# Nanobody design against an Aquitalea response regulatory domain-containing protein

Target, the response regulatory domain-containing protein from Aquitalea (possibly a single domain of it): MNESKILLVEDDAVSAMLMKKRLGATATVLHCATPQEFMQTATDYDPDIILMDIELGADMTGFNLVEWYRQQHGTAQIIFISSYDTAEVLSRIYACGGNDYILKPPRLDVLETKILEALEWRVMDALQSGSK

Starting nanobody, numbered sequentially rather than by an antibody scheme: DVQLQESGGGSVQAGGSLTLSCTASGLISSILAMGWYRQAPGKERELIATIVGRSNIIYKDSVQGRFIITRDNTGDNTKSTVTLQMNRLKPEDTAVYYCNTIYGRALINTWGQGTRVTVSS

This is the structural model for those sequences.
């Protein structure tokens, strides 16, 4: 059983299936295809990392989902998957409560590095709290 | 996998100093935390000092100021080494000290074989 949990929010089923395979058996990955699935699942699943596609169904609804999640006191590290890295998009990523981003199409080696960096934050929090 | 090799330790009088070293090899780029725990006879294993990521350090309160953990940054990409300098040792510091890493997305704990430290009064 893997100790870290990833929640992938991606509306394209083929992209989601490929991402789950690439992330492999060394981490638990749950996939939500819709904002509604995310809102119904995120709190109970209690992920360490959320991979959030900004473009869920042709608009920027990923920002609103992250804002909602933080209002529910969600503490996961959030990595946005984005087609853009303009100053406006980056500002919105961090303002809504995101932690990092990766450009589409995500290179696996870059994604792996960002996941490990996010997990360092989770490990530090756990060790400081004494819960691990 | 990550493999650990420990060195150092031994016996000293109270007030003395010892140095522990731990070198990791293998999947060292995926190491999230590296440091030491200790276990005295009949006690639970306890965190003493660890480095998380590049530079975040956590100490057990009772050793802060006496123990110093450092990472060797000399650029051998095949190995990662941390050193624990233990100063002003007390008999209560007597224990077996275990190097520990947490690595990868599975948060795997790997432990060294243990290094005995004895502090006599």
């Amino acid at each position: 059983m893997n100790e870290s949990k990833i929640l992938l929010v991606e509306d394209d089923a083929v992209s989601a299936m490929l991402m789950k395979k690439r992330l492999g058996a060394t981490a638990t990955v749950l996939h939500c295809a819709t904002p509604q699935e995310f809102m119904q699942t995120a709190t109970d699943y209690d992920p360490d990392i959320i991979l959030m596609d900004i473009e869920l169904g042709a608009d920027m609804t990923g920002f609103n989902l992250v804002e909602w999640y933080r209002q529910q006191h969600g503490t996961a590290q959030i990595i946005f998957i984005s087609s853009y890295d303009t100053a406006e998009v980056l500002s919105r990523i961090y303002a809504c409560g995101g932690n990092d981003y990766i450009l589409k199409p995500p290179r696996l080696d870059v994604l792996e590095t960002k996941i490990l960096e996010a997990l360092e934050w989770r490990v530090m929090d756990a060790l400081q709290s004494g819960s691990k | 996998d990550v493999q650990l090799q420990e060195s150092g330790g031994g016996s000293v009088q109270a007030g003395g100093s010892l140095t522990l070293s731990c070198t990791a090899s293998g999947l060292i780029s995926s190491i999230l935390a590296m440091g030491w725990y200790r276990q005295a006879p009949g006690k639970e294993r306890e965190l003493i000092a660890t480095i998380v990521g590049r530079s975040n350090i956590i100490y057990k309160d009772s050793v802060q100021g006496r123990f110093i953990i450092t990472r060797d940054n000399t650029g051998d990409n095949t190995k990662s080494t941390v050193t624990l300098q233990m100063n002003r040792l007390k008999p209560e510091d007597t224990a077996v000290y275990y190097c520990n890493t947490i690595y990868g997305r599975a948060l795997i704990n790997t432990w060294g074989q243990g290094t005995r430290v004895t502090v006599s009064s």

All structures and outcomes here were computed predictions, not laboratory measurements.

## Step 1: I28T/Y103Q/R105Y

Binder residues I28 and Y103 had no stable contacts. R105, in CDR3, formed a salt bridge with target E112, hydrogen-bonded to S4, L23 and T26, and lay against A27, I115 and L119. With I28T/Y103Q/R105Y on the binder, predicted binding went down versus the starting design, which remained the current lead. The variant could not be placed reliably. Losing the arginine's network was a plausible cause, though not an isolated one.

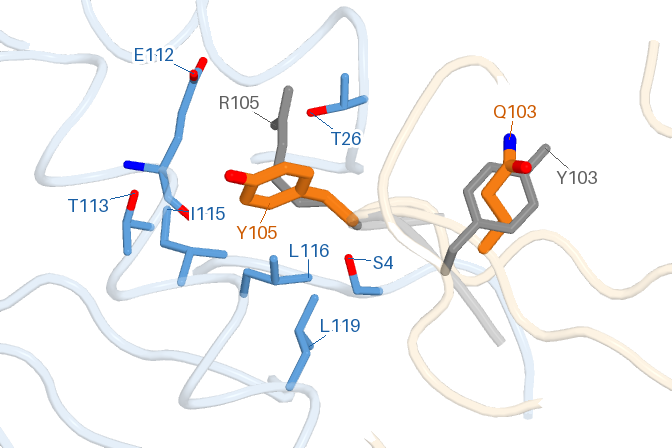
R105Y and Y103Q near target S4, T26, E112 and L119, with old side chains gray, new ones orange and target residues blue. In every panel, a dashed line is a polar contact in that particular model; some don't hold up in repeat predictions, and the text doesn't count them.

## Step 2: S30Y/R54N/R105L

Binder S30, in CDR1, only grazed target L116, R54 in CDR2 had no lasting partner, and R105 held its polar network. Due to S30Y/R54N/R105L, the predicted interaction was reinforced, and this variant became the current lead. Y30 rested against target L116 and E120 and hydrogen-bonded to E120, while N54 stayed unengaged. L105 met target T26, E112, I115 and L116, and its backbone paired with that of S4. The salt bridge was apparently dispensable, perhaps because leucine suited this partly hydrophobic patch and tyrosine added an anchor.

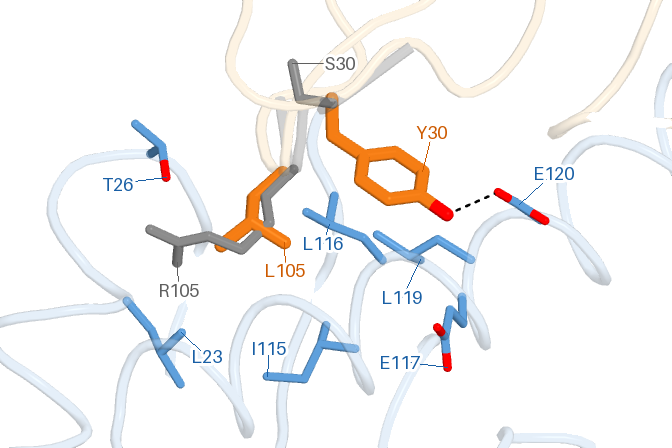
R105L and S30Y beside target T26, I115, L116 and E120.

## Step 3: Y30W/L105V

Binder Y30 contacted target L116 and E120, and L105 sat among T26, E112, I115 and L116. Relative to the current lead, Y30W/L105V greatly weakened the predicted association. W30 kept only L116. V105 touched target S4, T26 and L119 instead, and the binder's backbone pairings with S4 and T26 disappeared. Tryptophan lacks the phenolic hydroxyl, and valine was probably too short to replace leucine.

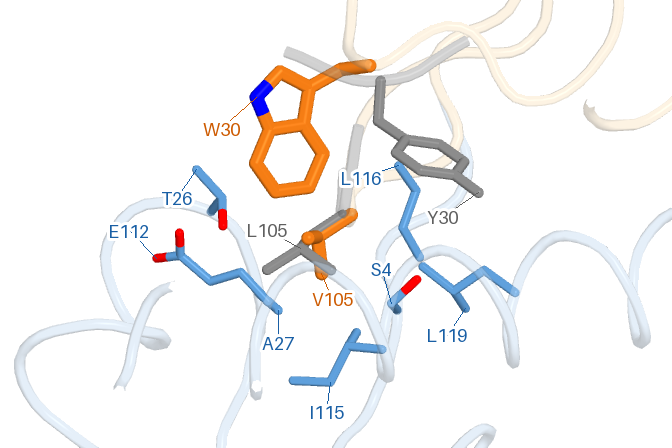
L105V and Y30W with target S4, T26, I115, L116 and L119.

## Step 4: L32F/I58W

Binder L32 lay along target L116, L119, E120 and V123, while I58 covered M124, L127 and Q128. Judged against the current lead, the L32F/I58W variant's modelled hold was much looser. F32 lost L116, and W58 retained only L127, hydrogen-bonding to its backbone. Binder L105 also lost its backbone pairing with target S4. The larger rings may have propped the binder away from the helix.

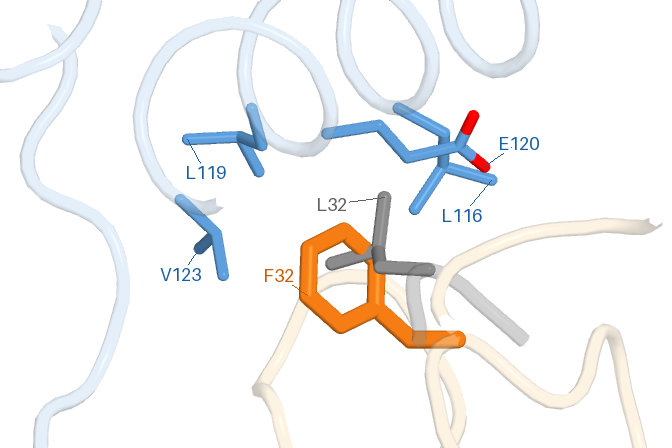
L32F against target L116, L119, E120 and V123.

## Step 5: S29Y/Y103Q

Neither binder S29 in CDR1 nor Y103 in CDR3 touched the target consistently. The S29Y/Y103Q variant was predicted to bind more tightly than the current lead and replaced it. Neither new side chain formed a stable contact. Framework L47 gained target L127, while binder L32 lost V123. These contacts did not readily explain the gain.

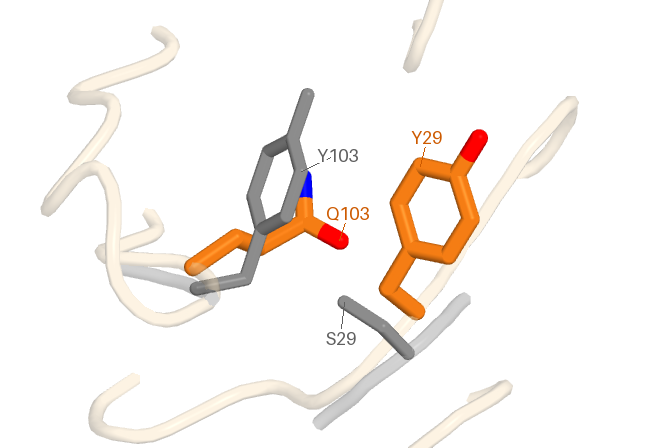
S29Y and Y103Q, with no target residue close enough to draw.

## Step 6: A106S/N109D

Binder A106 paired its backbone with that of target T26, and N109 brushed M1. With A106S/N109D, computed binding fell steeply versus the current lead. S106 lost the pairing, D109 had no regular partner, and binder L32 and L105 slipped off target L116 and E112, respectively. Added negative charge may have been unwelcome near the target's acidic N-terminal segment.

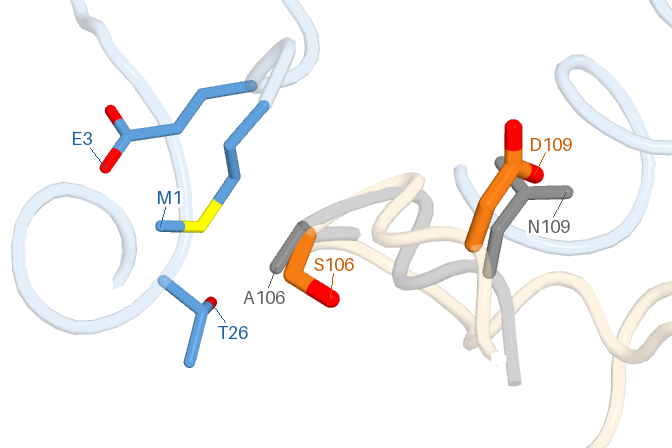
A106S and N109D near target M1, E3 and T26.

## Step 7: G53Q/N56D/L105A

Binder G53 skimmed target E120, N56 leaned on M124, and L105 occupied the patch at I115 and L116. Due to G53Q/N56D/L105A, the predicted interaction was severely undermined. No dependable binding arrangement emerged. Alanine removed most of a hydrophobic anchor and aspartate brought charge toward an acidic helix, so either could have contributed, as could the lost glycine.

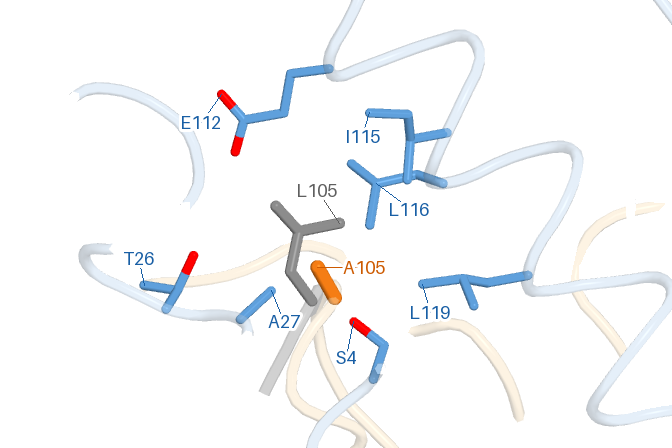
L105A, overlaid on the earlier design's pose, near target T26, I115 and L116.

## Step 8: G104S/L107D

Binder G104 lightly touched target L116 and L119, and L107 nestled against M1, N2, E3 and S4. Relative to the current lead, G104S/L107D weakened the modelled association. The binder shifted: S104 hydrogen-bonded to the target's N2 backbone, D107 only grazed M1 and N2, and L32 left L116 and E120. Aspartate likely made a poor substitute for a nonpolar side chain beside target E3.

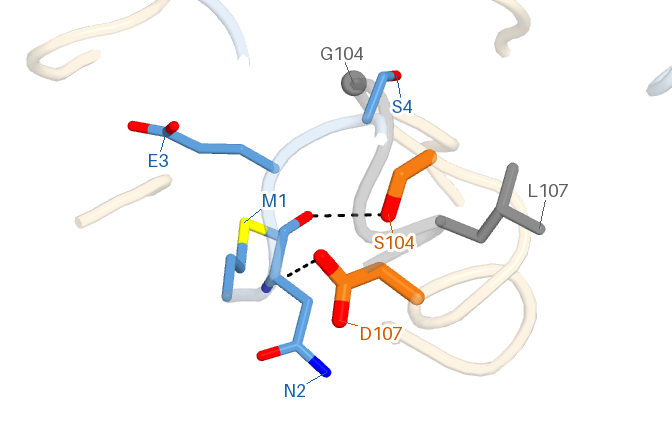
L107D and G104S by target M1 through S4, with the old binder overlaid on the new pose.

## Step 9: S55G/N56G

In CDR2, binder S55 had no persistent contact and N56 rested on target M124. The S55G/N56G variant's predicted hold was firmer than that of the current lead, so both mutations were carried forward. G55 remained unengaged and G56 scarcely reached M124. However, binder N54 now met target E120 and formed a backbone hydrogen bond to it, and L32 regained V123. Glycine's wider range of backbone angles may have let the loop settle against the helix.

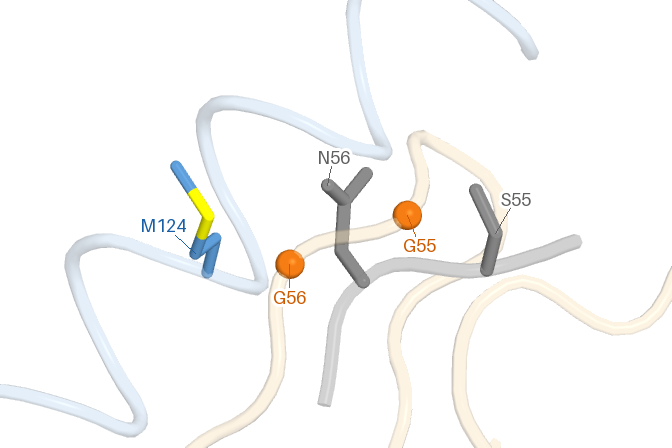
N56G and S55G near target M124.

## Step 10: L105Q/A106Y

Binder L105 and A106 paired their backbones with target S4 and T26, respectively, and the leucine reached I115 and L116. The L105Q/A106Y variant was expected to bind far less tightly than the current lead. Its placement on the target was uncertain. A polar replacement for leucine, a bulky ring near T26, or both may have unseated CDR3.

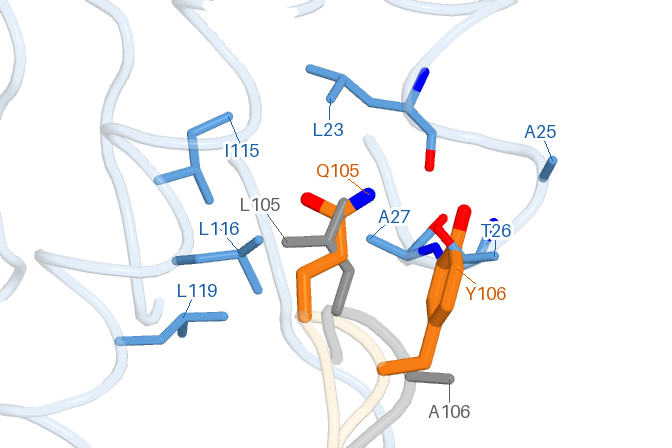
L105Q and A106Y, overlaid on the earlier design's pose, near target T26, I115 and L116.

## Step 11: A33P/Y59F

Binder A33 lay at the fringe of target V123 and L127, and Y59 just reached S131. With A33P/Y59F, predicted binding dropped sharply versus the current lead. No trustworthy complex was obtained. Such faint contacts offered little explanation, although proline could have distorted the backbone next to binder L32.

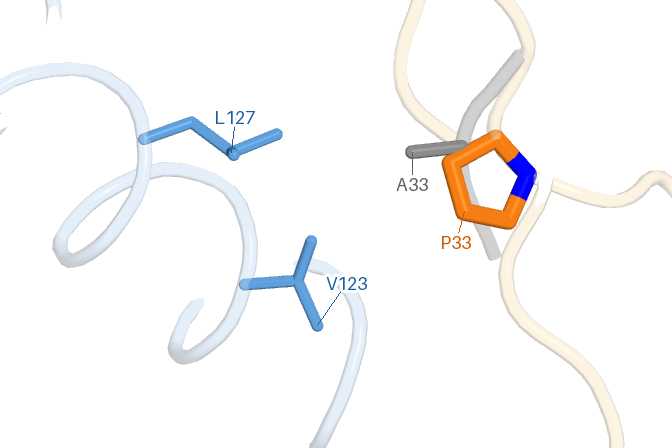
A33P, overlaid on the earlier design's pose, near target V123 and L127.

## Step 12: N54R/A106S

Binder N54 touched target E120 and W121, with a backbone hydrogen bond to E120, and A106 was paired with T26. Due to N54R/A106S, the computed interaction was undermined relative to the current lead. R54 exchanged its contacts for a salt bridge with target E117. S106 kept the T26 pairing this time and added a hydrogen bond. The new polar links seemingly failed to repay the loss of CDR2's close fit.

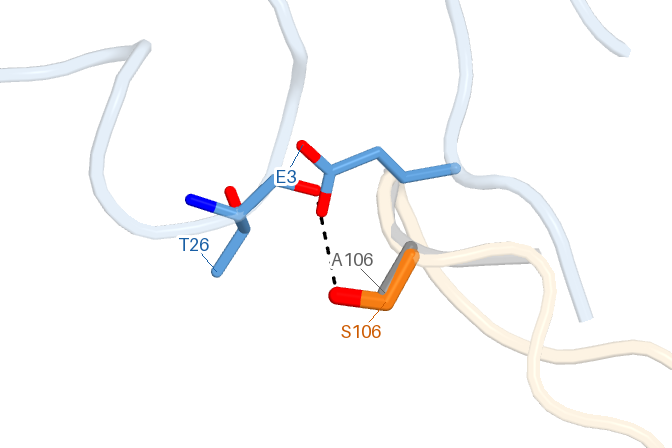
A106S beside target E3 and T26.

## Step 13: Y30H/G104Y

Binder Y30 hydrogen-bonded to target E120 and contacted L116, while G104 skirted L116 and L119. Relative to the current lead, Y30H/G104Y drastically weakened the predicted association. The variant found no convincing position. Histidine has a shorter reach than tyrosine, and a ring at position 104 may have crowded the helix.

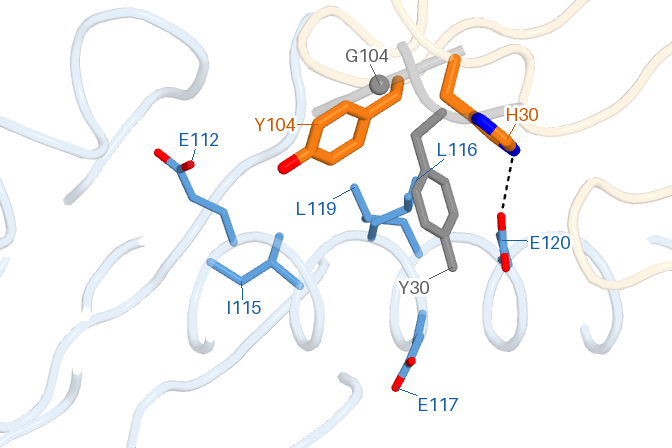
G104Y and Y30H near target L116, L119 and E120.

## Step 14: I28T/N54R

Binder I28 had no sustained contact, whereas N54 engaged target E120 and W121. Judged against the current lead, the I28T/N54R variant's modelled hold was far looser. T28 stayed unengaged, R54 merely brushed E120, and binder L32 and L105 lost target V123 and E112, respectively. Arginine again seemed to fit poorly, though an indirect effect of I28T remained possible.

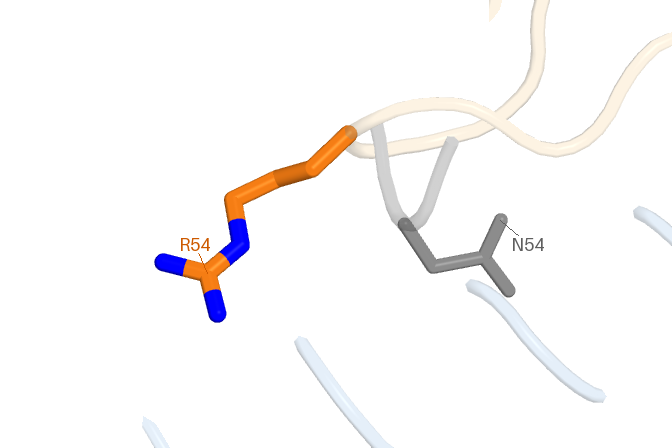
N54R, with the old binder overlaid on the new pose and no target residue near enough to draw.

## Step 15: Y30R/G104S

Binder Y30 spanned target L116 and E120, and G104 sat at the edge of L116 and L119. The Y30R/G104S variant was predicted to bind much less tightly than the current lead. R30 found no lasting partner despite nearby glutamates, S104 only skimmed target L116, and binder L32, L105 and A106 all shed contacts. Positive charge apparently could not stand in for tyrosine's ring and hydroxyl.

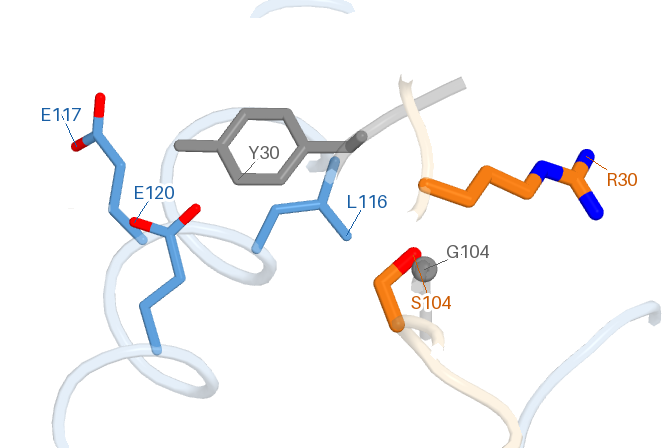
Y30R and G104S near target L116, E117 and E120.

## Step 16: A106K/L107I

Binder A106 adjoined target T26, and L107 covered M1 through S4. With A106K/L107I, expected binding went down versus the current lead. K106 preserved the T26 pairing and reached target E3, but I107 kept only S4, and binder N54 lost W121. Isoleucine, branching closer to the backbone, probably covered the N-terminus less well than leucine.

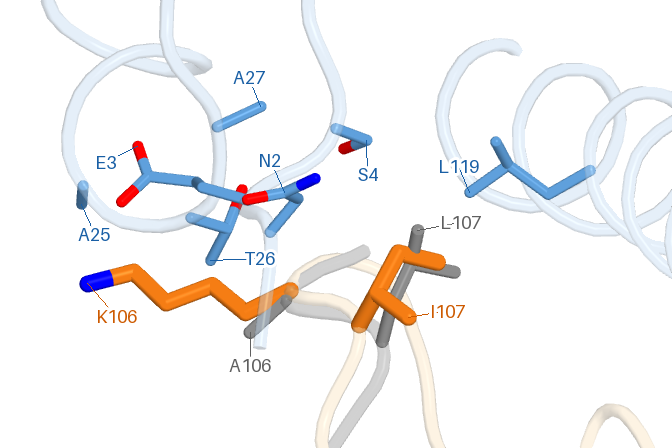
L107I and A106K among target N2, E3, S4 and T26.

## Step 17: N54R/L105I

Binder N54 lay against target E120 and W121, and L105 combined its hydrophobic contacts with backbone pairing to S4. Due to N54R/L105I, the predicted interaction was undermined compared with the current lead. R54 hardly reached E120. I105 kept leucine's neighbors and added target L119, but lost the backbone-to-backbone bond with S4, as valine had. Early branching may have hindered that pairing, although N54R could also account for the decline.

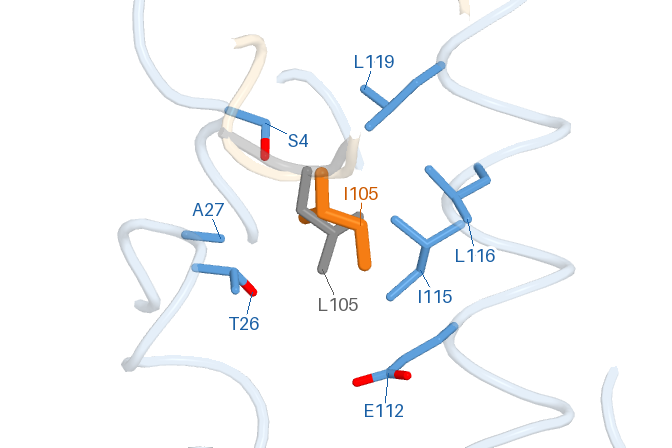
L105I amid target S4, T26, I115, L116 and L119.

## Step 18: Y30L/L107Q

Binder Y30 contacted target L116 and E120, and L107 lay across M1 through S4. Relative to the current lead, Y30L/L107Q weakened the computed association. L30 only grazed L116. Q107 touched M1 and hydrogen-bonded to S4 but gave up N2 and E3, while binder L105 and A106 also lost contacts. The new hydrogen bond likely did not offset the reduced coverage and the lost bond to E120.

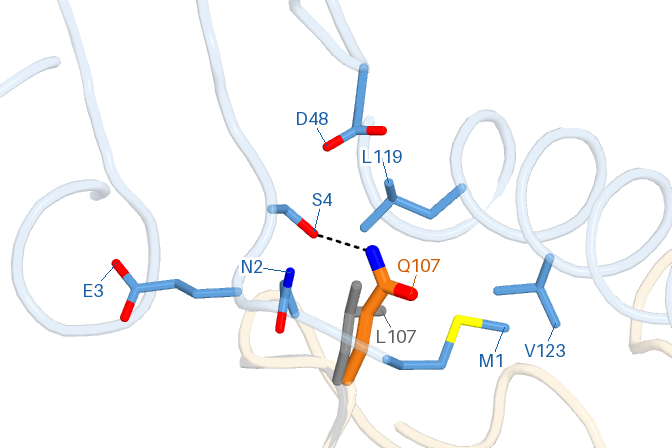
L107Q near target M1, N2, E3 and S4.

## Final design and what the predictions favored

The best design came from step 9 and carried S29Y/S30Y/R54N/S55G/N56G/Y103Q/R105L. It was predicted to bind far better than the starting nanobody, with a confidently modelled interface.

Final sequence: DVQLQESGGGSVQAGGSLTLSCTASGLIYYILAMGWYRQAPGKERELIATIVGNGGIIYKDSVQGRFIITRDNTGDNTKSTVTLQMNRLKPEDTAVYYCNTIQGLALINTWGQGTRVTVSS

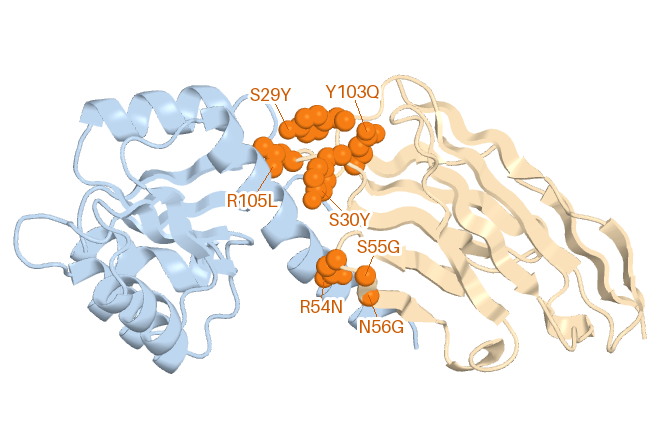
The final complex, with the target pale blue, the binder pale orange and side chains differing from the start as orange spheres.

The predictions favored a binder that covered the target helix from E112 to Q128 and also held the N-terminus and T26. In CDR1, they favored tyrosine at 30, offering a ring to target L116 and a hydrogen bond to E120, and leucine at 32 against L116, L119 and V123. In the final model, binder Y29 also hydrogen-bonded to target E112 and touched L116.

In CDR2, aliphatic V52 and I58 covered target M124, and N54 fitted against E120 and W121 beside glycines at 55 and 56. Framework L47 and K60 extended the interface to target L127, S131 and K132. In CDR3, the predictions favored leucines at 105 and 107 with a small alanine between them, preserving backbone pairing with target S4 and T26.

Variants fared worse when they put larger rings at binder positions 32 and 58, replaced Y30, G104 or either CDR3 leucine, restored R54, or added aspartate near this acidic surface. Because mutations always came in groups, these single-position preferences remained inferences. Overall, the predictions favored close shape matching and backbone hydrogen bonds over added bulk or salt bridges.